# Binding a maturase domain's charged and greasy face

How can a small protein grip a surface where arginines and lysines surround leucine, methionine and tyrosine? Charged groups need partners or water, while nonpolar ones favour burial. That is the problem posed by this group II intron maturase-specific domain-containing protein from Bacteroidaceae.

Target sequence: MHKSSREAFTGFQPRISMKATTKIRATMRSWNLKSKSHTPLDCIAQMVNHILRGWINYYGKYGGKSFQKLLGYFDLLLARWAKVKYKTFRRKPMYVILKWLGNIADRNAVFYHWQIGLKPAKGTIKL

Starting minibinder, 65 residues: MITRKEIEIEFAYLMRFFEFTKEEEERFRDYMEKVLERLRRGEISDEDAYDELFEKFFDIYDKRQ

Modelled complex:
């Protein structure tokens, strides 16, 4: 088991730098997905997929948990977009929306990270 | 209306997934109590409560790094 020694080796020293993760999150927030409630999901994917692919190709091999959290952060921003766009979600807990996104990713992985298996909450929120 | 318990469970999961430190979790829980009290009083909607909670959640997470 690699827990203690590997986590000490890879703990707060991720393969992707803190500066890079901060910049990536700032870029994701700059897309302001919450305000694009009139934009369909596949159009959002077309807008950002080349950027996601670039980050995944550069960081994905060595990024580990820190990079997985970045993609989870994006999926959470996407869940907020869905909550604004669809009236049926406005009074629903976020796990319902994340599960809905995970089901879409299973049927039609429009975002690059979904295509390689990095899907919203992995459909695993149990509440 | 979404219950207080459902909101608390959801954000506990999110804080675990994003690996909040004990200090970060305490800061967020203190904020969450204030928002949930305003929701209970009818001062904000559950949509507003979620917006406020996610803004604070992201603020805490972004500043850790």
């Amino acid at each position: 088991m690699h827990k203690s020694s590997r986590e000490a080796f890879t703990g707060f020293q991720p393969r992707i730098s803190m500066k890079a993760t901060t910049k990536i999150r700032a870029t994701m927030r700059s897309w302001n997905l919450k305000s694009k409630s009139h934009t369909p999901l596949d159009c959002i994917a077309q807008m950002v997929n080349h950027i996601l692919r670039g980050w995944i190709n550069y960081y994905g091999k060595y990024g580990g948990k820190s990079f997985q959290k970045l993609l989870g952060y994006f999926d959470l921003l996407l869940a907020r977009w869905a909550k604004v766009k669809y009236k049926t979600f406005r009074r629903k807990p976020m796990y319902v929306i994340l599960k809905w996104l995970g089901n879409i990713a299973d049927r039609n992985a429009v975002f690059y990270h979904w295509q390689i298996g990095l899907k919203p909450a992995k459909g695993t929120i149990k509440l | 209306m979404i219950t207080r318990k459902e909101i608390e469970i959801e954000f506990a999961y999110l804080m675990r997934f994003f690996e909040f430190t004990k200090e970060e979790e305490e800061r967020f829980r203190d904020y969450m109590e204030k928002v949930l009290e305003r929701l209970r009083r009818g001062e904000i909607s559950d949509e507003d409560a979620y917006d406020e909670l996610f803004e604070k959640f992201f603020d805490i997470y972004d500043k850790r790094q």

All structures and binding effects here are predictions, not experimental findings. Each design alters the best design so far, and replaced residues always belong to the binder.

## The binder's third helix and surrounding contacts

Q: This design has leucine in place of Met1, aspartate in place of Glu19 and proline in place of Asp62. Met1 grazes target Arg91, Glu19 pairs with target Lys65 and Lys69, and Asp62 engages target Arg25, Arg29 and Tyr73. Would the grip tighten or loosen?

A: Loosen, the model predicts, and no reliable pose emerges. Proline removes a charge and disrupts helices, making it a suspect, though the replacements are not separated.

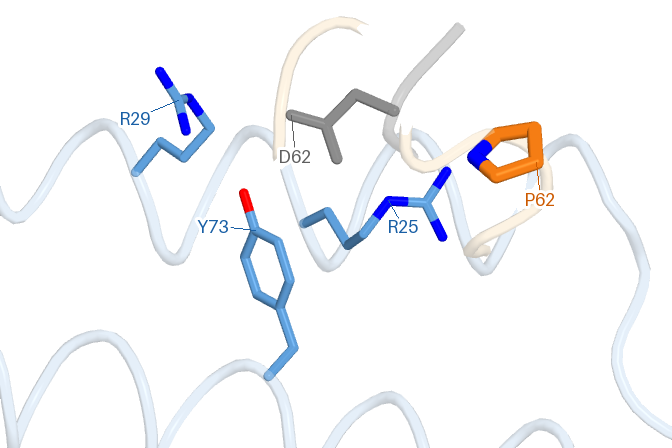
Proline in place of Asp62, overlaid on the earlier pose near target Arg25, Arg29 and Tyr73 (old side chain gray, new orange, target blue). Dashes in these pictures mark polar contacts in a single prediction; the text goes by what most predictions agree on, which may be fewer bonds.

Q: Consider glycine in place of Ile2, glutamine in place of Glu10 and glutamate in place of Phe58. On the target, Ile2 touches Pro93, Glu10 hydrogen-bonds to Met94's backbone, and Phe58 rests against Tyr73, Leu76, Leu77 and Arg80. What is the effect?

A: Unfavourable: predicted binding suffers, and placement becomes uncertain. Burying a charge among leucines may be costly, but any of the three could contribute.

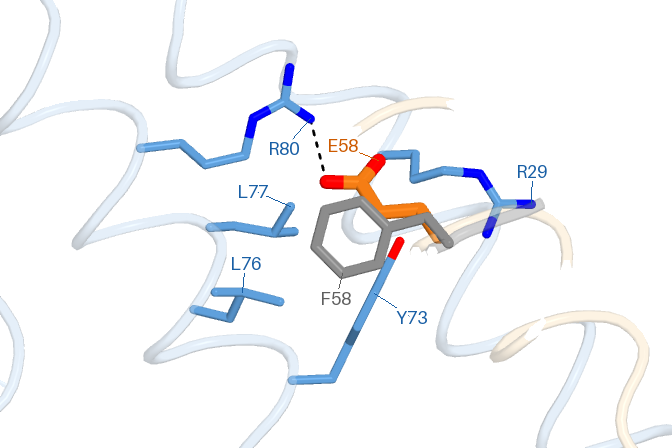
Glutamate in place of Phe58, near target Tyr73, Leu76, Leu77 and Arg80.

Q: Take methionine in place of Glu10, tyrosine in place of Phe58 and tryptophan in place of Tyr61, which lies against target Arg25 and Tyr73. Upgrade or downgrade?

A: A predicted downgrade, without a dependable pose. Larger rings may crowd the site, or the lost hydrogen bond to target Met94 may matter.

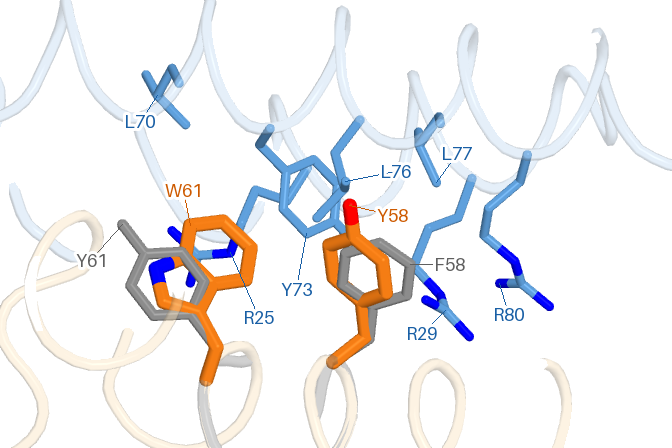
Tyrosine in place of Phe58 and tryptophan in place of Tyr61, overlaid on the earlier pose near target Arg25, Tyr73 and Leu77.

Q: Tyr50 leans on target Lys83. Would phenylalanine in place of Tyr50 tighten or loosen the grip?

A: Loosen it, by prediction, leaving the pose unresolved. Only a hydroxyl is removed, and the original contacts do not explain its importance.

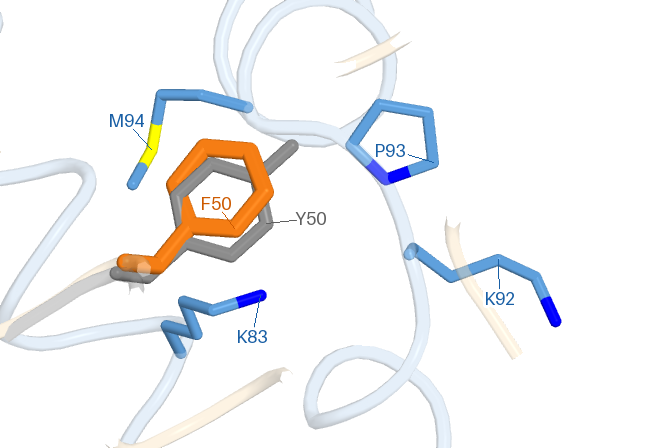
Phenylalanine in place of Tyr50, overlaid on the earlier pose near target Lys83 and Met94.

Q: Glu55 forms salt bridges with target Arg29, Lys34 and Arg80. What follows from lysine in place of Glu55, glycine in place of Glu10 and histidine in place of Tyr50?

A: Modelled binding suffers, with no trustworthy pose. Lysine facing positive charges probably repels them, although the other replacements also alter contact residues.

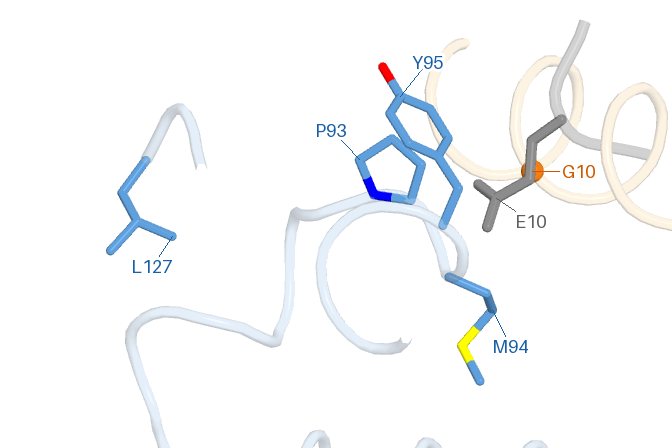
Glycine in place of Glu10, near target Pro93, Met94 and Tyr95.

## The loop at position 19 and the binder's tail

Q: Glu19 pairs with target Lys65 and Lys69. Is arginine in place of Glu19 an upgrade or a downgrade?

A: Neither; a predicted sideways move. Arg19 finds no lasting partner, and binder Asp46 loses its bridge to target Arg91. A loop side chain can probably turn toward water.

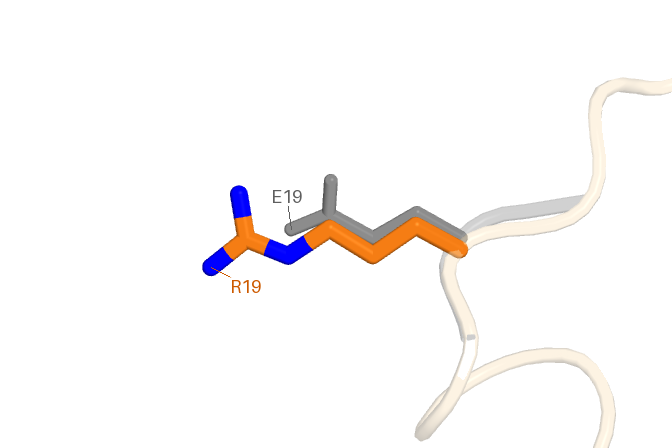
Arginine in place of Glu19, with the old binder overlaid on the new pose and no target residue close enough to draw.

Q: Try glutamate in place of Asp46, phenylalanine in place of Tyr61 and leucine in place of Gln65. On the target, Asp46 pairs with Arg91, Tyr61 meets Arg25 and Tyr73, and Gln65 hydrogen-bonds to Thr21 and Thr22. Tighter or looser?

A: Likely neither, the model says. Phe61 keeps the ring's contacts, while Glu46 and Leu65 only brush the target, suggesting that the lost polar links are dispensable.

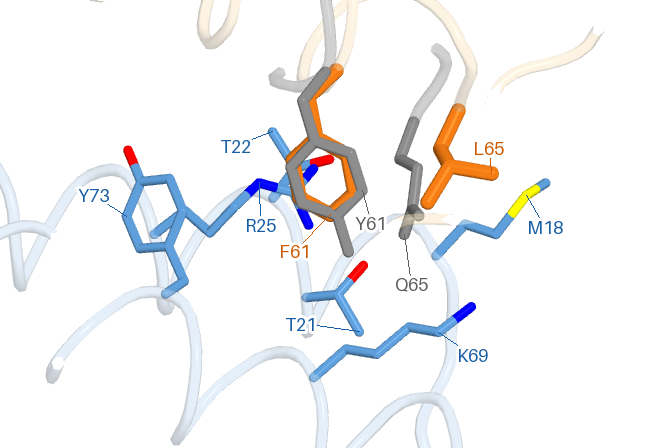
Leucine in place of Gln65 and phenylalanine in place of Tyr61, near target Thr21, Arg25 and Tyr73.

Q: How would you characterise glutamine in place of Glu19, the partner of those target lysines?

A: Neutral: predicted binding is about the same. Gln19 hydrogen-bonds to target Lys69, and the Asp46 bridge again lapses. Charge at 19 appears optional.

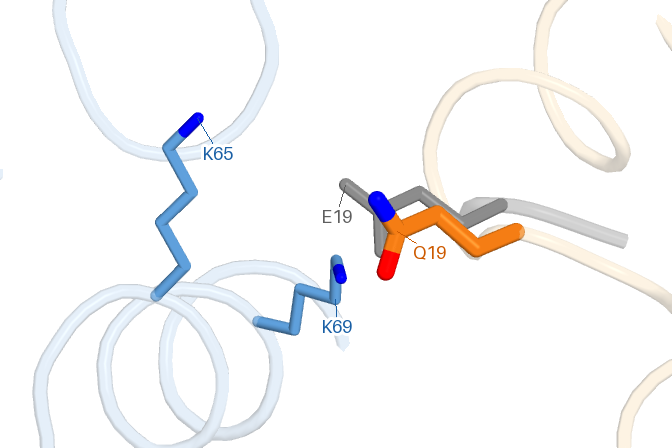
Glutamine in place of Glu19, near target Lys65 and Lys69.

## The central patch and the target's Pro93–Met94 corner

Q: Combine methionine in place of Ile9, lysine in place of Glu19 and methionine in place of Phe58. Ile9 has no regular target contact, whereas Phe58 sits centrally. Upgrade or downgrade?

A: A sideways move in the model. The pose shifts, Met9 and Lys19 make no persistent contact, and Met58 keeps only target Tyr73. An aromatic ring at 58 seems unnecessary.

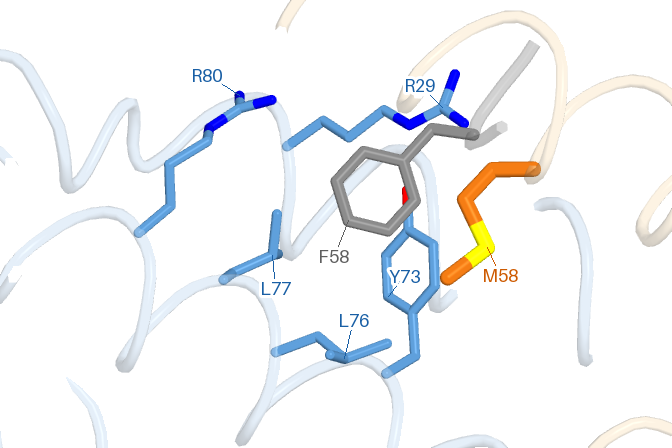
Methionine in place of Phe58, near target Tyr73, Leu76 and Leu77.

Q: Glu10 lies against target Met94 and bonds to its backbone. Would tyrosine in place of Glu10 tighten or loosen the grip?

A: The prediction is looser, with no convincing pose. A bulky ring probably cannot reproduce the carboxylate's hydrogen bond. The starting design still leads.

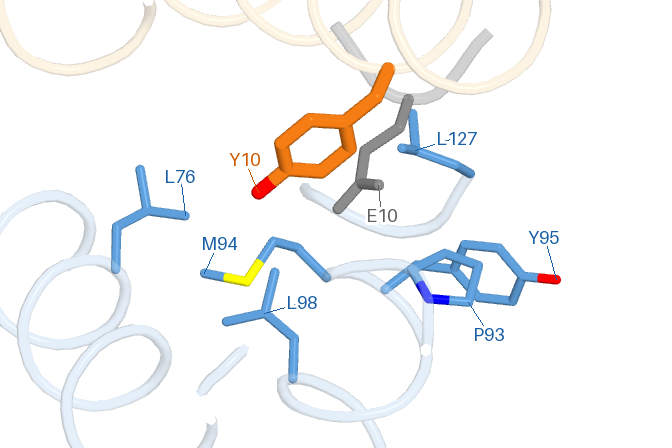
Tyrosine in place of Glu10, near target Pro93, Met94 and Tyr95.

Q: Phe58 touches target Tyr73, Leu76, Leu77 and Arg80. What is the effect of leucine in place of Phe58?

A: Strongly favourable: predicted binding improves greatly, and this becomes the best design so far. Leu58 nestles against target Arg29, Tyr73 and Leu77, while binder Tyr50 reaches target Met94 and binder Phe18 reaches target Ile125. A compact, branched side chain may let the helix seat better than a ring or a flexible methionine does.

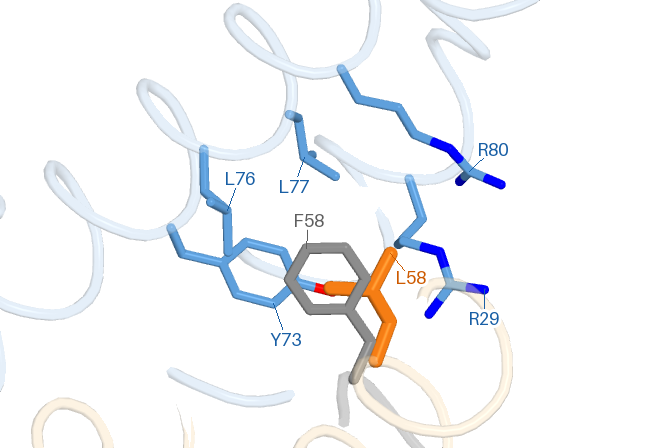
Leucine in place of Phe58, near target Arg29, Tyr73 and Leu77.

Q: Ile2 now rests on target Arg91. Is leucine in place of Ile2 an upgrade or a downgrade?

A: A predicted upgrade, carried forward with Leu58. Leu2 touches both Arg91 and Pro93 of the target, perhaps because it branches farther from the backbone.

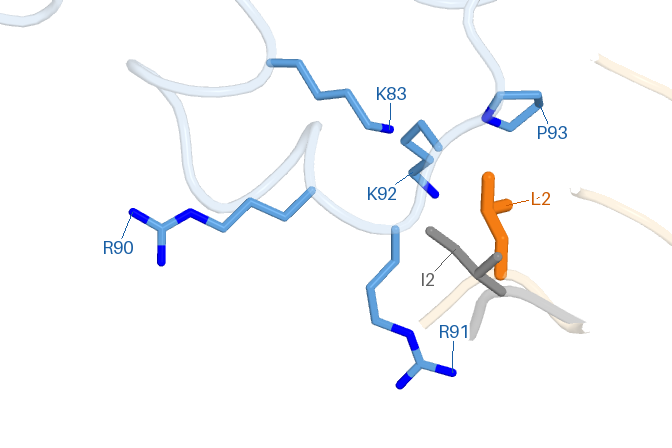
Leucine in place of Ile2, near target Arg91 and Pro93.

## The binder's first helix and following loop

Q: Binder Thr21 has no steady partner on the target. Would serine in place of Thr21 tighten or loosen the grip?

A: Neither, by prediction. Ser21 is equally unengaged, so the methyl group probably matters little. It is not adopted here.

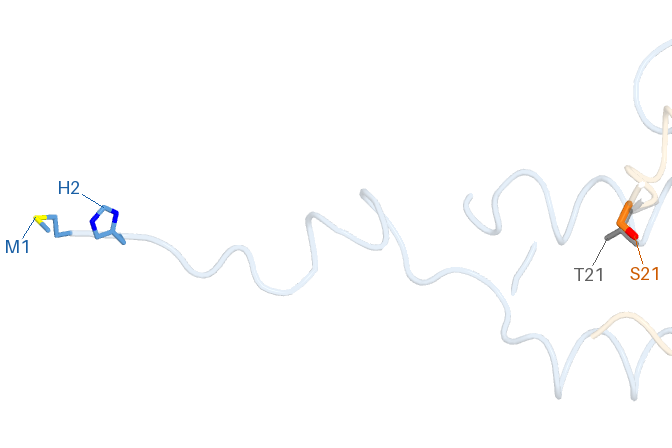
Serine in place of binder Thr21, with target Met1 and His2.

Q: Glu10 contacts target Pro93 and Met94, and Phe17 contacts target Ile125. What follows from aspartate in place of Glu10, lysine in place of Phe17 and serine in place of Thr21?

A: Predicted binding improves, and all three are kept. Asp10 retains the backbone hydrogen bond, while Lys17 and Ser21 stay free. Binder Glu6, Tyr13 and Leu14 gain target Arg91, Tyr95 and Met94 respectively, though Leu2 loses Pro93. The shorter acid may draw the helix closer, but its effect cannot be separated from that of Lys17; serine alone was neutral.

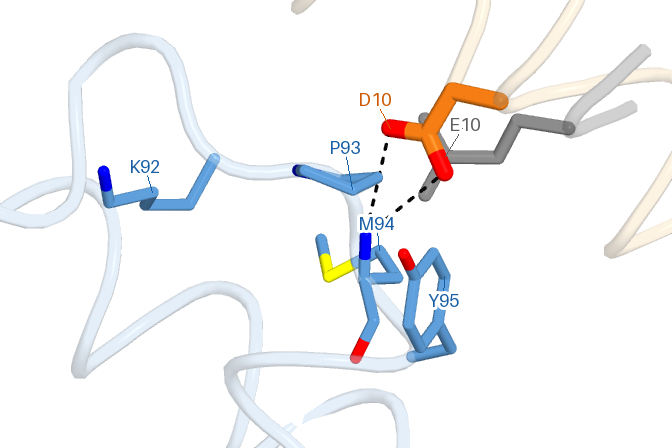
Aspartate in place of Glu10, near target Pro93, Met94 and Tyr95.

Q: Phe18 lies against target Leu76. Is serine in place of Phe18 an upgrade or a downgrade?

A: Neither in the model, so Phe18 stays. Ser18 merely skims target Leu127, and some packing on target Met94 is lost. Binder Tyr61 gains packing and a hydrogen bond with Leu127, possibly compensating.

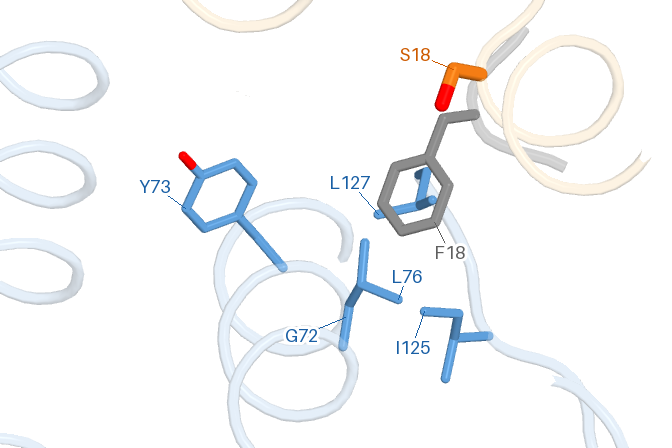
Serine in place of Phe18, near target Leu76 and Leu127.

Q: Glu19 now pairs with target Lys69. Would aspartate in place of Glu19 tighten or loosen the grip?

A: Likely neither, the model indicates, and Glu19 stays. Asp19 loses the salt bridge, which again appears to contribute little.

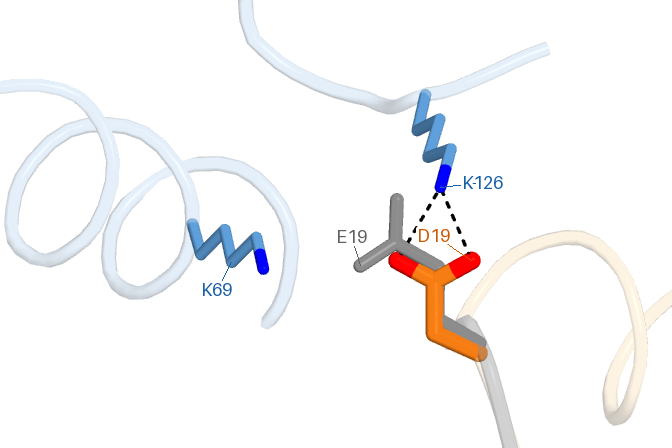
Aspartate in place of Glu19, near target Lys69 and Lys126.

## What this surface asks of a binder

The overall best design carries Leu2, Asp10, Lys17, Ser21 and Leu58. It has a confidently modelled interface and is predicted to bind far better than the start.

Final sequence: MLTRKEIEIDFAYLMRKFEFSKEEEERFRDYMEKVLERLRRGEISDEDAYDELFEKFLDIYDKRQ

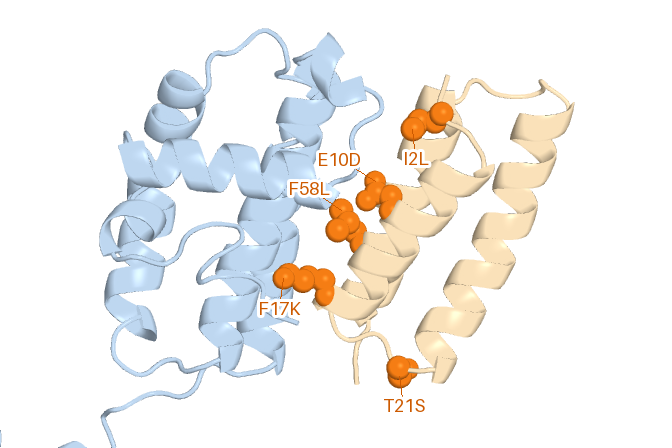
The final complex, target pale blue and binder pale orange, with changed side chains as orange spheres.

The predictions favour a nonpolar centre with acidic edges. Leucine at binder position 58, against target Tyr73 and Leu77, gives the clearest gain, with binder Phe54 and Phe57 covering target Leu76. Binder acids at 51, 55, 59 and 62 face the target's Arg25, Arg29, Lys34 and Arg80 cluster, though none is tested alone.

Around target Arg91 to Met94, the predictions favour leucine at binder position 2, tyrosine at 50 and an acid at 10 that bonds to the backbone. Positions 18, 19 and 21 look tolerant. Avoid tyrosine at 10 and phenylalanine at 50. On weaker evidence from combined replacements, also avoid glutamate or tyrosine at 58, lysine at 55 and proline at 62.